# Editing a minibinder against a capsular polysaccharide biosynthesis protein

A tyrosine on a loop was the landmark of the binding site on this target, a bacterial capsular polysaccharide biosynthesis protein. The site also included a hydrophobic helical stretch near the amino terminus and many lysines and arginines. All structures were computed, as was every verdict on whether an edit strengthened, weakened or maintained binding; nothing was measured.

Target sequence: MNSETLKNKLKPIVYPIINFIPRRRLKNKNFTIICDNCWAGKVYQELGLPYQTPFVGLFVFSPDYIKMLKNLKYYLSGDIPLKFVKESKYIEDFDNAYPLALLDDIELHFLHYADEEEASQKWHRRLARIHWDNLYFKFNDNDACTYELMKEFEGLPYKSKVIFSSKNYSDLPSLVHFKSAEKQGYVGVDLKTYHRYFNAVTWLNKGGEDLTK

Starting minibinder, 94 residues: GLSREQRRRARKFVPFLIAALMVFKEYKAKNPGKSDEDDEDFRGALFLALRALAKAEGAYDGSEQDHEDFRDAFEEVVKNNPDATEEEVEAMFR

A model of the two together, with the target as the first chain:
């Protein structure tokens, strides 16, 4: 289909949606979500933004995620080469269905990647896109999470935190209760269900953590 | 800038990117007094509409890969080269 025909199909769509898209309410489009799973990538997609985080198409087990957050600038410096491995300390008999890498001593599970070179190239390329002056932190109760790890997350010196949790712990101010997930005991594929419980634009408008100072 | 691999993968989007550029040029001509913020809001709506059209036409598959390639290419063409001709856009992705 040629560009002129596409232009004519495109014009009647654009003007009706401009006043109702969520990204118009977003005060600052230059933000980085640090995330333990694929949720961040979905948020950028929904807002029509380029990815501005390395946490796309991958997940991190909760103990490793918390370890990373306690030394964030080290792990996300861009100076650590990925070491691809065949065994996981969390998954017995890992089947190697996707590339698994060590970033020093934490595991990056490149779930949506076909090969190691693709995973490594995209990880390092996206590290350069981090907005260190506007960071947001998202955690969930999947993947070896415990209440103690949620408390550690809550105690981190970052103001822009959210925990997606199947259980409602009243002592965790950053917690968002996924009521529909209570029976199964973990939130699961939170990128599919989070809209019921959480407004990402409102959160992103509260102002992120600035680690450039 | 776009990597050589991104340019290669984004070639399927070129007719869509040219269409978006034509629409953006028309918007600018009709709205000469708009702020940079207003222009960014229009580009946002334009990309979302364009992506929906590309999906309907079978060029965009909804993957993280396609989103990155399409969104980055859109930025390069419509924001960074708003005065490019159709031929210049085609040359960007040869």
């Amino acid at each position: 289909m040629n560009s002129e025909t596409l232009k004519n199909k495109l014009k009647p769509i654009v003007y009706p949606i401009i006043n109702f898209i969520p990204r118009r309410r977003l005060k600052n489009k230059n933000f980085t979500i640090i995330c333990d799973n694929c949720w961040a990538g979905k948020v950028y997609q929904e807002l029509g933004l380029p990815y501005q985080t390395p946490f796309v198409g991958l997940f991190v087990f909760s103990p490793d995620y918390i370890k990373m957050l306690k030394n964030l600038k080290y792990y996300l410096s861009g100076d650590i080469p990925l070491k691809f491995v065949k065994e996981s300390k969390y998954i017995e008999d890992f089947d190697n269905a996707y590339p698994l890498a060590l970033l020093d001593d934490i595991e990056l599970h490149f779930l949506h990647y076909a090969d190691e070179e693709e995973a490594s190239q995209k990880w390092h390329r996206r590290l350069a896109r981090i907005h260190w002056d506007n960071l947001y932190f998202k955690f969930n109760d999947n993947d070896a999470c415990t209440y103690e790890l949620m408390k550690e997350f809550e105690g981190l010196p970052y103001k822009s935190k959210v925990i997606f949790s199947s259980k409602n712990y009243s002592d965790l101010p950053s917690l968002v209760h996924f009521k529909s997930a209570e029976k199964q005991g973990y939130v699961g594929v939170d990128l599919k269900t989070y809209h019921r419980y959480f407004n990402a634009v409102t959160w992103l408008n509260k102002g992120g953590e600035d680690l450039t100072k | 800038g776009l990597s050589r691999e991104q340019r290669r993968r984004a070639r399927k989007f070129v007719p869509f990117l040219i269409a978006a550029l034509m629409v953006f040029k028309e918007y600018k001509a009709k709205n000469p007094g708009k702020s940079d913020e207003d222009d960014e809001d229009f580009r946002g709506a334009l990309f979302l509409a364009l992506r929906a059209l590309a999906k309907a036409e079978g060029a965009y598959d909804g993957s993280e890969q396609d989103h990155e390639d399409f969104r980055d290419a859109f930025e390069e063409v419509v924001k960074n080269n708003p005065d490019a001709t159709e031929e210049e856009v085609e040359a960007m992705f040869r």

In the starting model, binder helices 1 and 2 lay against the target's amino-terminal stretch, while helix 3 met the loop tyrosine, Tyr51. Each candidate was made from the best design so far, called the parent sequence.

1. Asp66Gly removed a binder side chain in helix 3 that had no lasting contact with the target. The edit left a weaker predicted binder and was dropped. Glycine made no contact either, so the interface did not explain the loss, though its flexibility may have destabilized the helix.

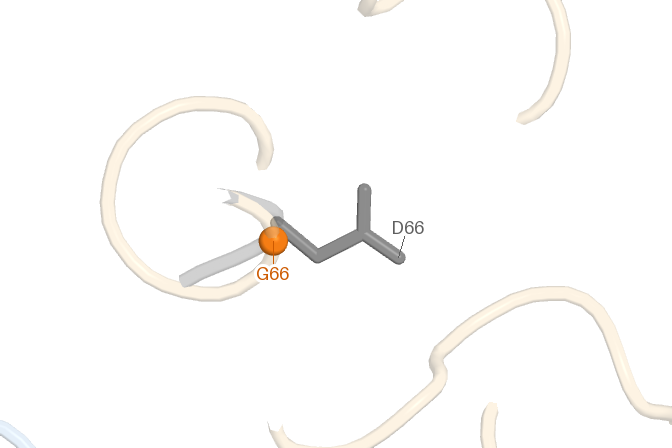
Asp66Gly, with no target residue near enough to draw; close-ups show old side chains in gray, new ones in orange and target residues in blue. Here and below, any dashes link polar atoms that lie close in one sampled model; only those that persist from model to model count as bonds in the text.

2. Glu64Arg and His67Gln changed helix 3 together. Binder Glu64 had touched target Val56 and hydrogen-bonded to Tyr51 and His112; binder His67 had rested against target Gln45, Gly48 and Tyr51 and bonded to the Leu49 backbone. The candidate was expected to bind far less tightly than the parent sequence. Neither new residue held on to the target, and the binder shifted, losing helix 2 contacts too. The original pair probably anchored helix 3, but their contributions could not be separated.

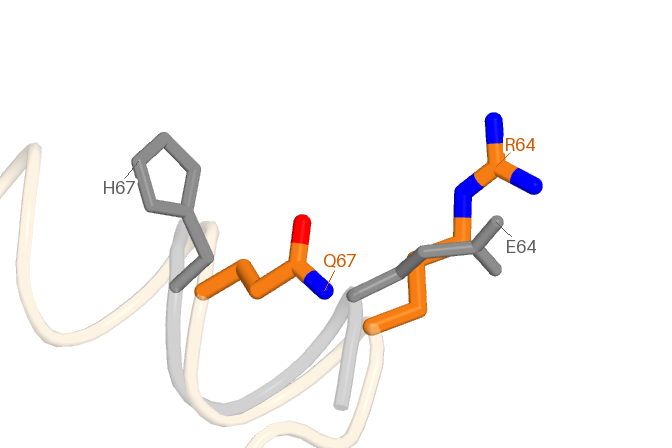
Glu64Arg and His67Gln, with the old binder overlaid on the new pose and no target residue near enough to draw.

3. Glu5Ala replaced a helix 1 residue of the binder that did not consistently touch the target. Against the parent sequence, predicted binding was a tie, and the edit was not kept. Alanine also stayed clear, suggesting that this position contributed little.

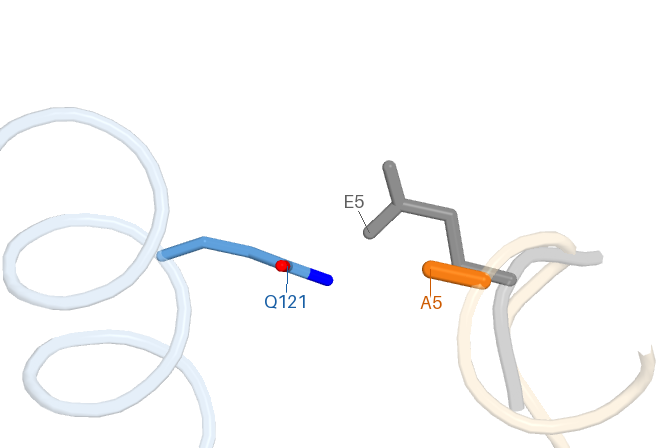
Glu5Ala, shown with target Gln121.

4. Ala19Gln enlarged a helix 1 side chain nestled against target Leu6 and Lys7. With it in place, the binder underperformed the parent sequence in the prediction. Glutamine touched target Ser3 and Leu6, but binder Pro15 and Ile18 lost hold of target Ser3, and binder Met22 left target Lys7. The longer side chain probably wedged the neighbouring helices apart.

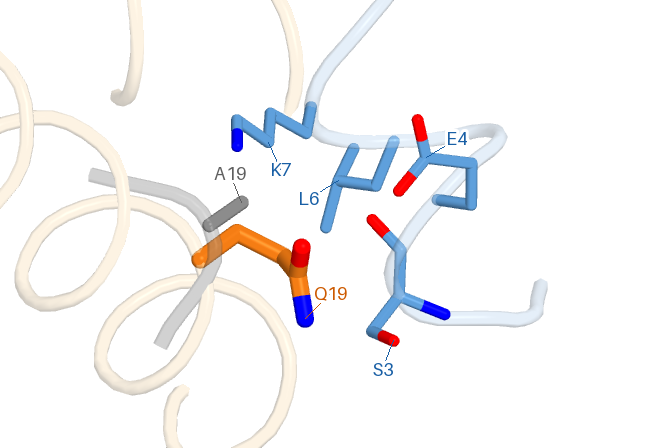
Ala19Gln beside target Ser3, Glu4, Leu6 and Lys7.

5. Glu26Val removed the helix 1 carboxylate that formed salt bridges with target Lys7 and Lys11. This left the binder weaker in the calculation. Valine found no stable partner. Binder Lys30 no longer sat near the like charge of target Lys11, but that relief apparently did not repay the lost attraction.

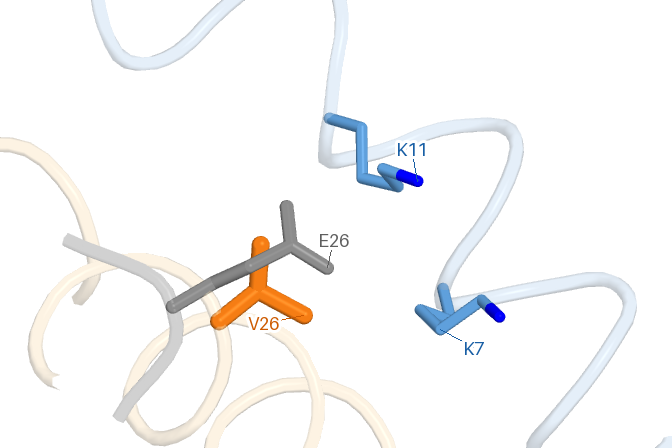
Glu26Val with target Lys7 and Lys11.

6. Leu53Met altered a helix 2 residue lying against target Leu6, Lys9 and Leu10. The candidate was predicted to bind about as well as the parent sequence, which was retained. Methionine kept the same partners, and helix 1 gained some packing. Either hydrophobic side chain seemed able to cover this patch.

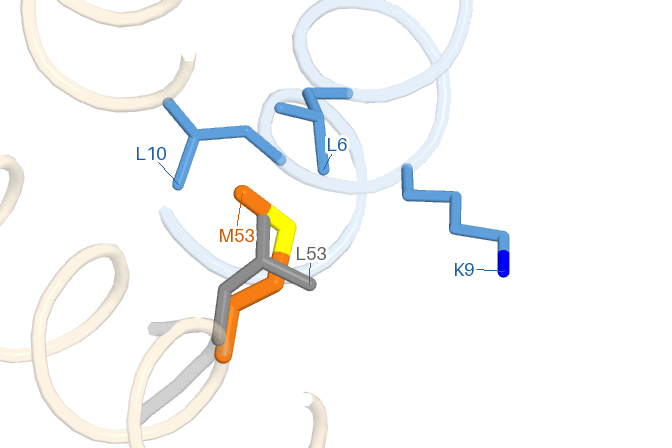
Leu53Met against target Leu6, Lys9 and Leu10.

7. Leu48Met and Leu50Ile changed helix 2 leucines that touched target Ile21 and Leu10, respectively. In predicted binding, the advantage went to the parent sequence. The methionine left Ile21 and only grazed target Glu46, Leu47 and Gly48. The isoleucine still met target Leu10, but binder Leu53 no longer did. Both edits preserved hydrophobicity, so shape probably mattered, although neither could be blamed alone.

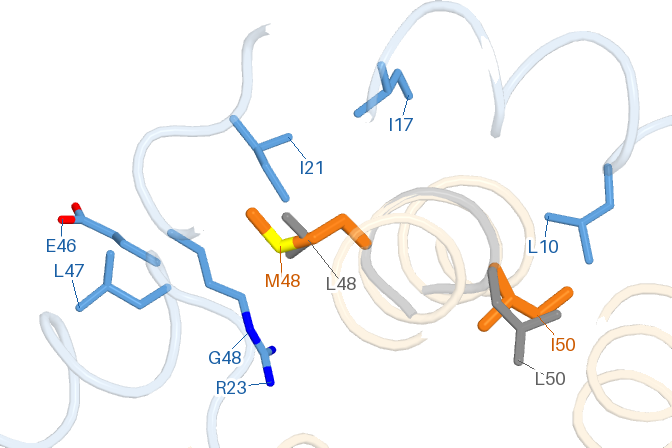
Leu48Met and Leu50Ile among target residues including Leu10, Ile21, Glu46, Leu47 and Gly48.

8. Ala49Arg put a long, charged side chain where helix 2 fitted against target Ile13 and Val14. With this edit, the binder was predicted to fall far short of the parent sequence. It could no longer be placed reliably on the target, so new contacts could not be read. The hydrophobic patch likely offered neither room for arginine nor a partner for its charge.

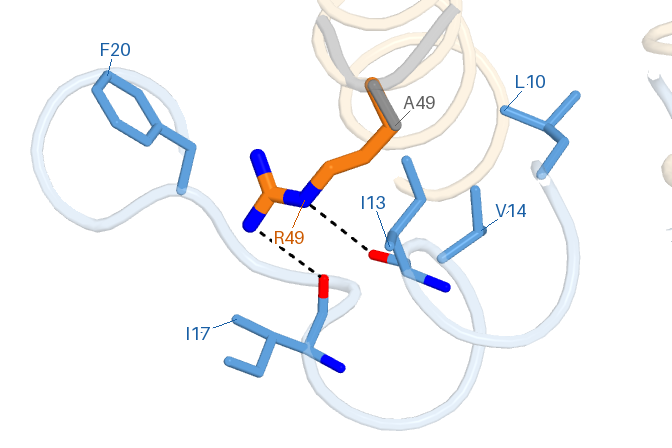
Ala49Arg with target Leu10, Ile13, Val14, Ile17 and Phe20.

9. Glu37Arg and Ala56Glu changed helix 2 positions that had no persistent target contacts. Together they left a stronger predicted binder, which became the parent sequence. Binder Arg37 just brushed target Leu26 and Lys27, while binder Glu56 remained unengaged. These contacts did not explain the gain, and neither edit was tried alone.

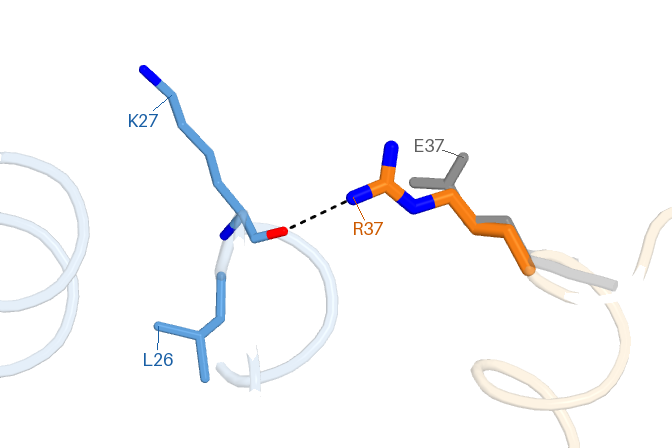
Glu37Arg near target Leu26 and Lys27.

10. Glu40Lys reversed the charge of a helix 2 residue that formed a salt bridge with target Arg23 and leaned on Lys29. The candidate was expected to bind much less tightly than the parent sequence. No trustworthy bound arrangement emerged, plausibly because attraction to this basic patch had become repulsion.

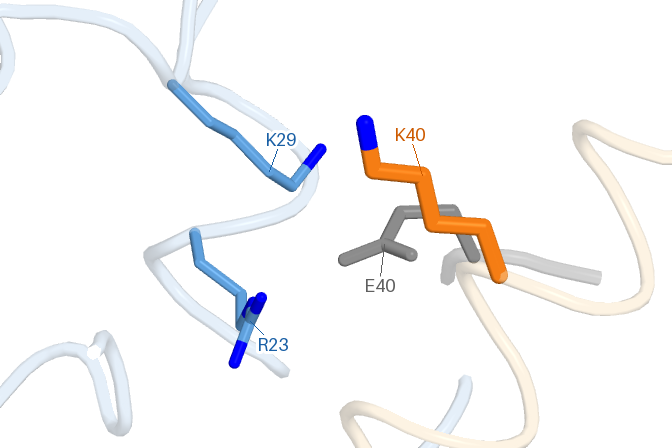
Glu40Lys with target Arg23 and Lys29.

11. Glu68Arg reversed a charge in helix 3, where the glutamate lay against target Tyr51 and paired with Arg125 and Arg126. The computed comparison gave a large advantage to the parent sequence. The binder's placement was again uncertain. An arginine facing the target's own arginines probably disrupted this end of the interface.

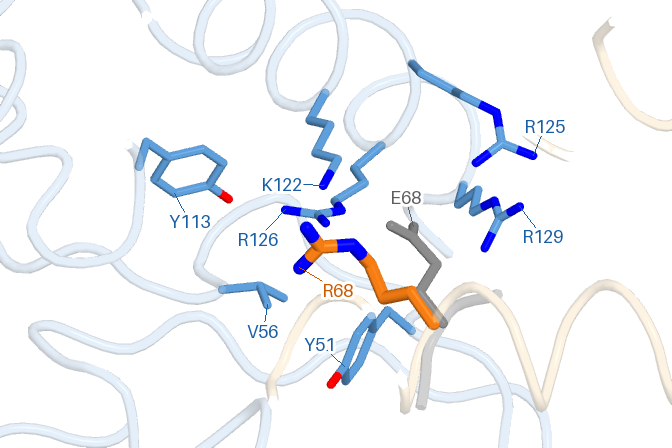
Glu68Arg overlaid on the earlier design's pose, with target residues including Tyr51, Arg125, Arg126 and Arg129.

12. Leu50Lys introduced a charge where helix 2 touched target Leu10. With lysine in place, the modelled binder greatly underperformed the parent sequence. Lysine scarcely reached Leu10. Helix 1 gained some packing, but binder Pro15 lost its hydrogen bond to target Ser3, and binder Asp72 its salt bridge to target Arg125. The likely cost was holding a charged group in hydrophobic surroundings.

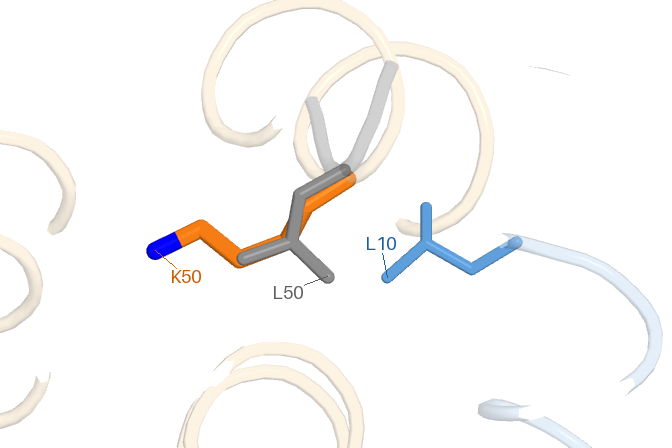
Leu50Lys beside target Leu10.

13. Phe16Ile and Ser63Tyr changed a helix 1 residue resting on target Leu6 and a binder loop residue skimming target Gln45. The edits left a far weaker predicted binder. Isoleucine hardly touched Leu6, and the new tyrosine found no steady partner. Among other changes, binder His67 left target Gly48, and binder Arg9 approached the like charge of target Arg125. Lost aromatic packing, added loop bulk or both could have been responsible.

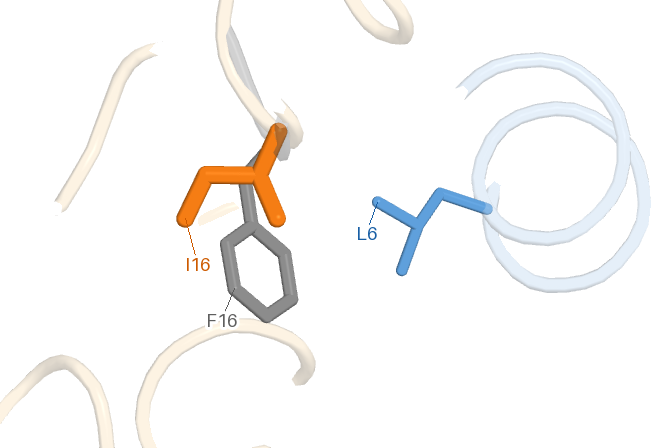
Phe16Ile beside target Leu6.

14. Leu50Ala shortened the helix 2 side chain that met target Leu10. The candidate was predicted to bind more tightly than the parent sequence and replaced it. Alanine still touched Leu10, and binder Arg9 no longer lay near the like charge of target Lys122. The binder's Pro15 and Asp72 interactions disappeared just as with lysine, so those losses alone could not explain the lysine result. A small nonpolar group may simply have fitted more comfortably here.

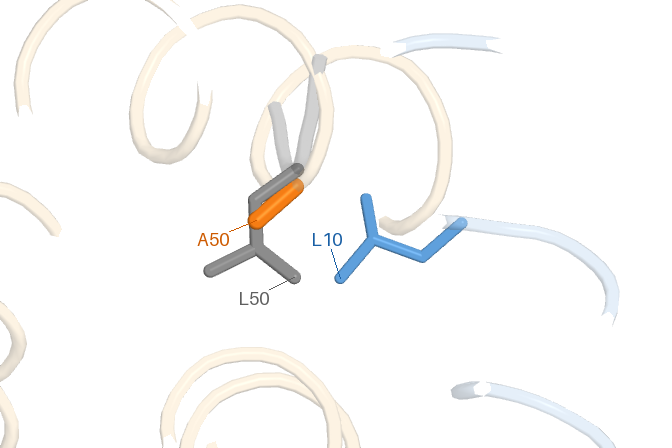
Leu50Ala beside target Leu10.

15. His67Tyr enlarged the helix 3 ring that sat against target Gln45, Gly48 and Tyr51 and hydrogen-bonded to the Leu49 backbone. On predicted binding, the advantage stayed with the parent sequence. Tyrosine kept those contacts and added a hydrogen bond to the target's Tyr44 backbone, but binder Ala50 lost touch with target Leu10. The bigger ring may have gained local contacts at the expense of the overall fit.

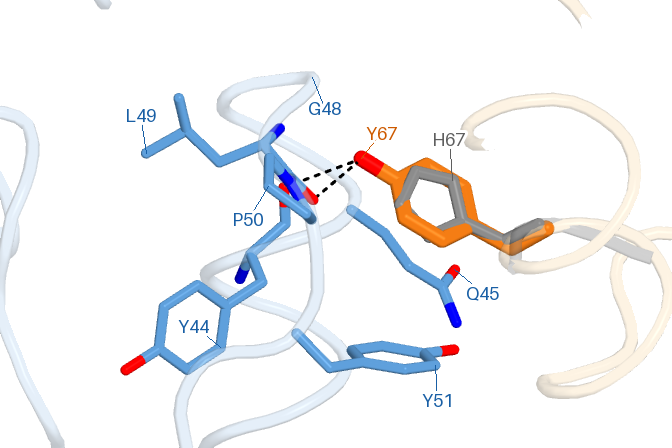
His67Tyr with target Tyr44, Gln45, Gly48, Leu49, Pro50 and Tyr51.

16. Arg71His replaced a helix 3 arginine that covered target Leu49 and Pro50, hydrogen-bonded to the Gly48 backbone and lay close to target Arg23. With histidine in place, the binder outperformed the parent sequence in the prediction, and the edit was kept. Histidine retained the packing but lost both the hydrogen bond and the like-charge encounter. Because histidine is mostly neutral, relief from repulsion probably outweighed the lost bond.

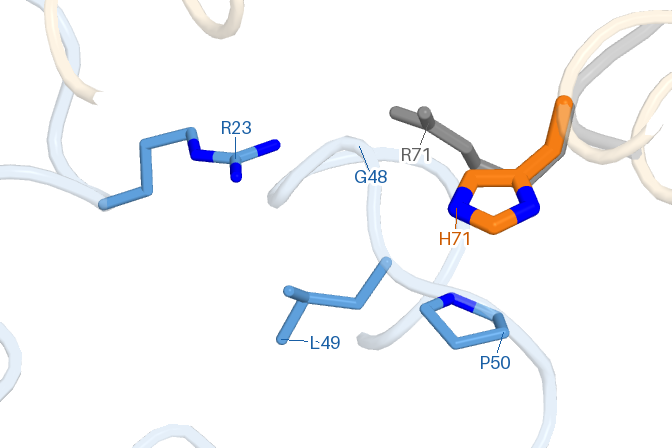
Arg71His with target Arg23, Gly48, Leu49 and Pro50.

The best design overall carried Glu37Arg, Leu50Ala, Ala56Glu and Arg71His. It was predicted to bind far better than the starting design, with a confidently modelled interface.

Final sequence: GLSREQRRRARKFVPFLIAALMVFKEYKAKNPGKSDRDDEDFRGALFLAARALAKEEGAYDGSEQDHEDFHDAFEEVVKNNPDATEEEVEAMFR

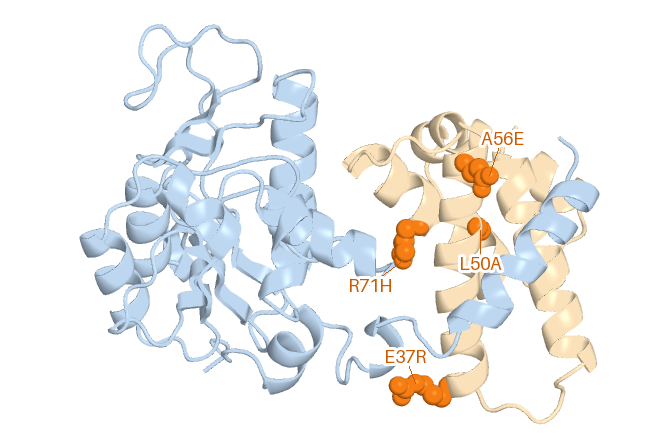
The final complex, with the target in pale blue, the binder in pale orange and side chains that differ from the start as orange spheres.

Taken together, the predictions favored acidic binder residues opposite the target's basic patches: Glu26 facing Lys7 and Lys11, Glu40 facing Arg23 and Lys29, and Glu68 facing Arg125, Arg126 and Arg129. Along the target's hydrophobic stretch, they favored alanine at binder positions 19, 49 and 50, and accepted leucine or methionine at 53. Around the target's Tyr51 loop, they preferred histidine at binder positions 67 and 71. Binder Phe16, Leu48 and Glu64 also seemed worth preserving, though each was changed only alongside another edit. The things to avoid were positive charge in place of the salt-bridging glutamates, bulk or charge at the close-fitting alanine positions, and glycine within helix 3.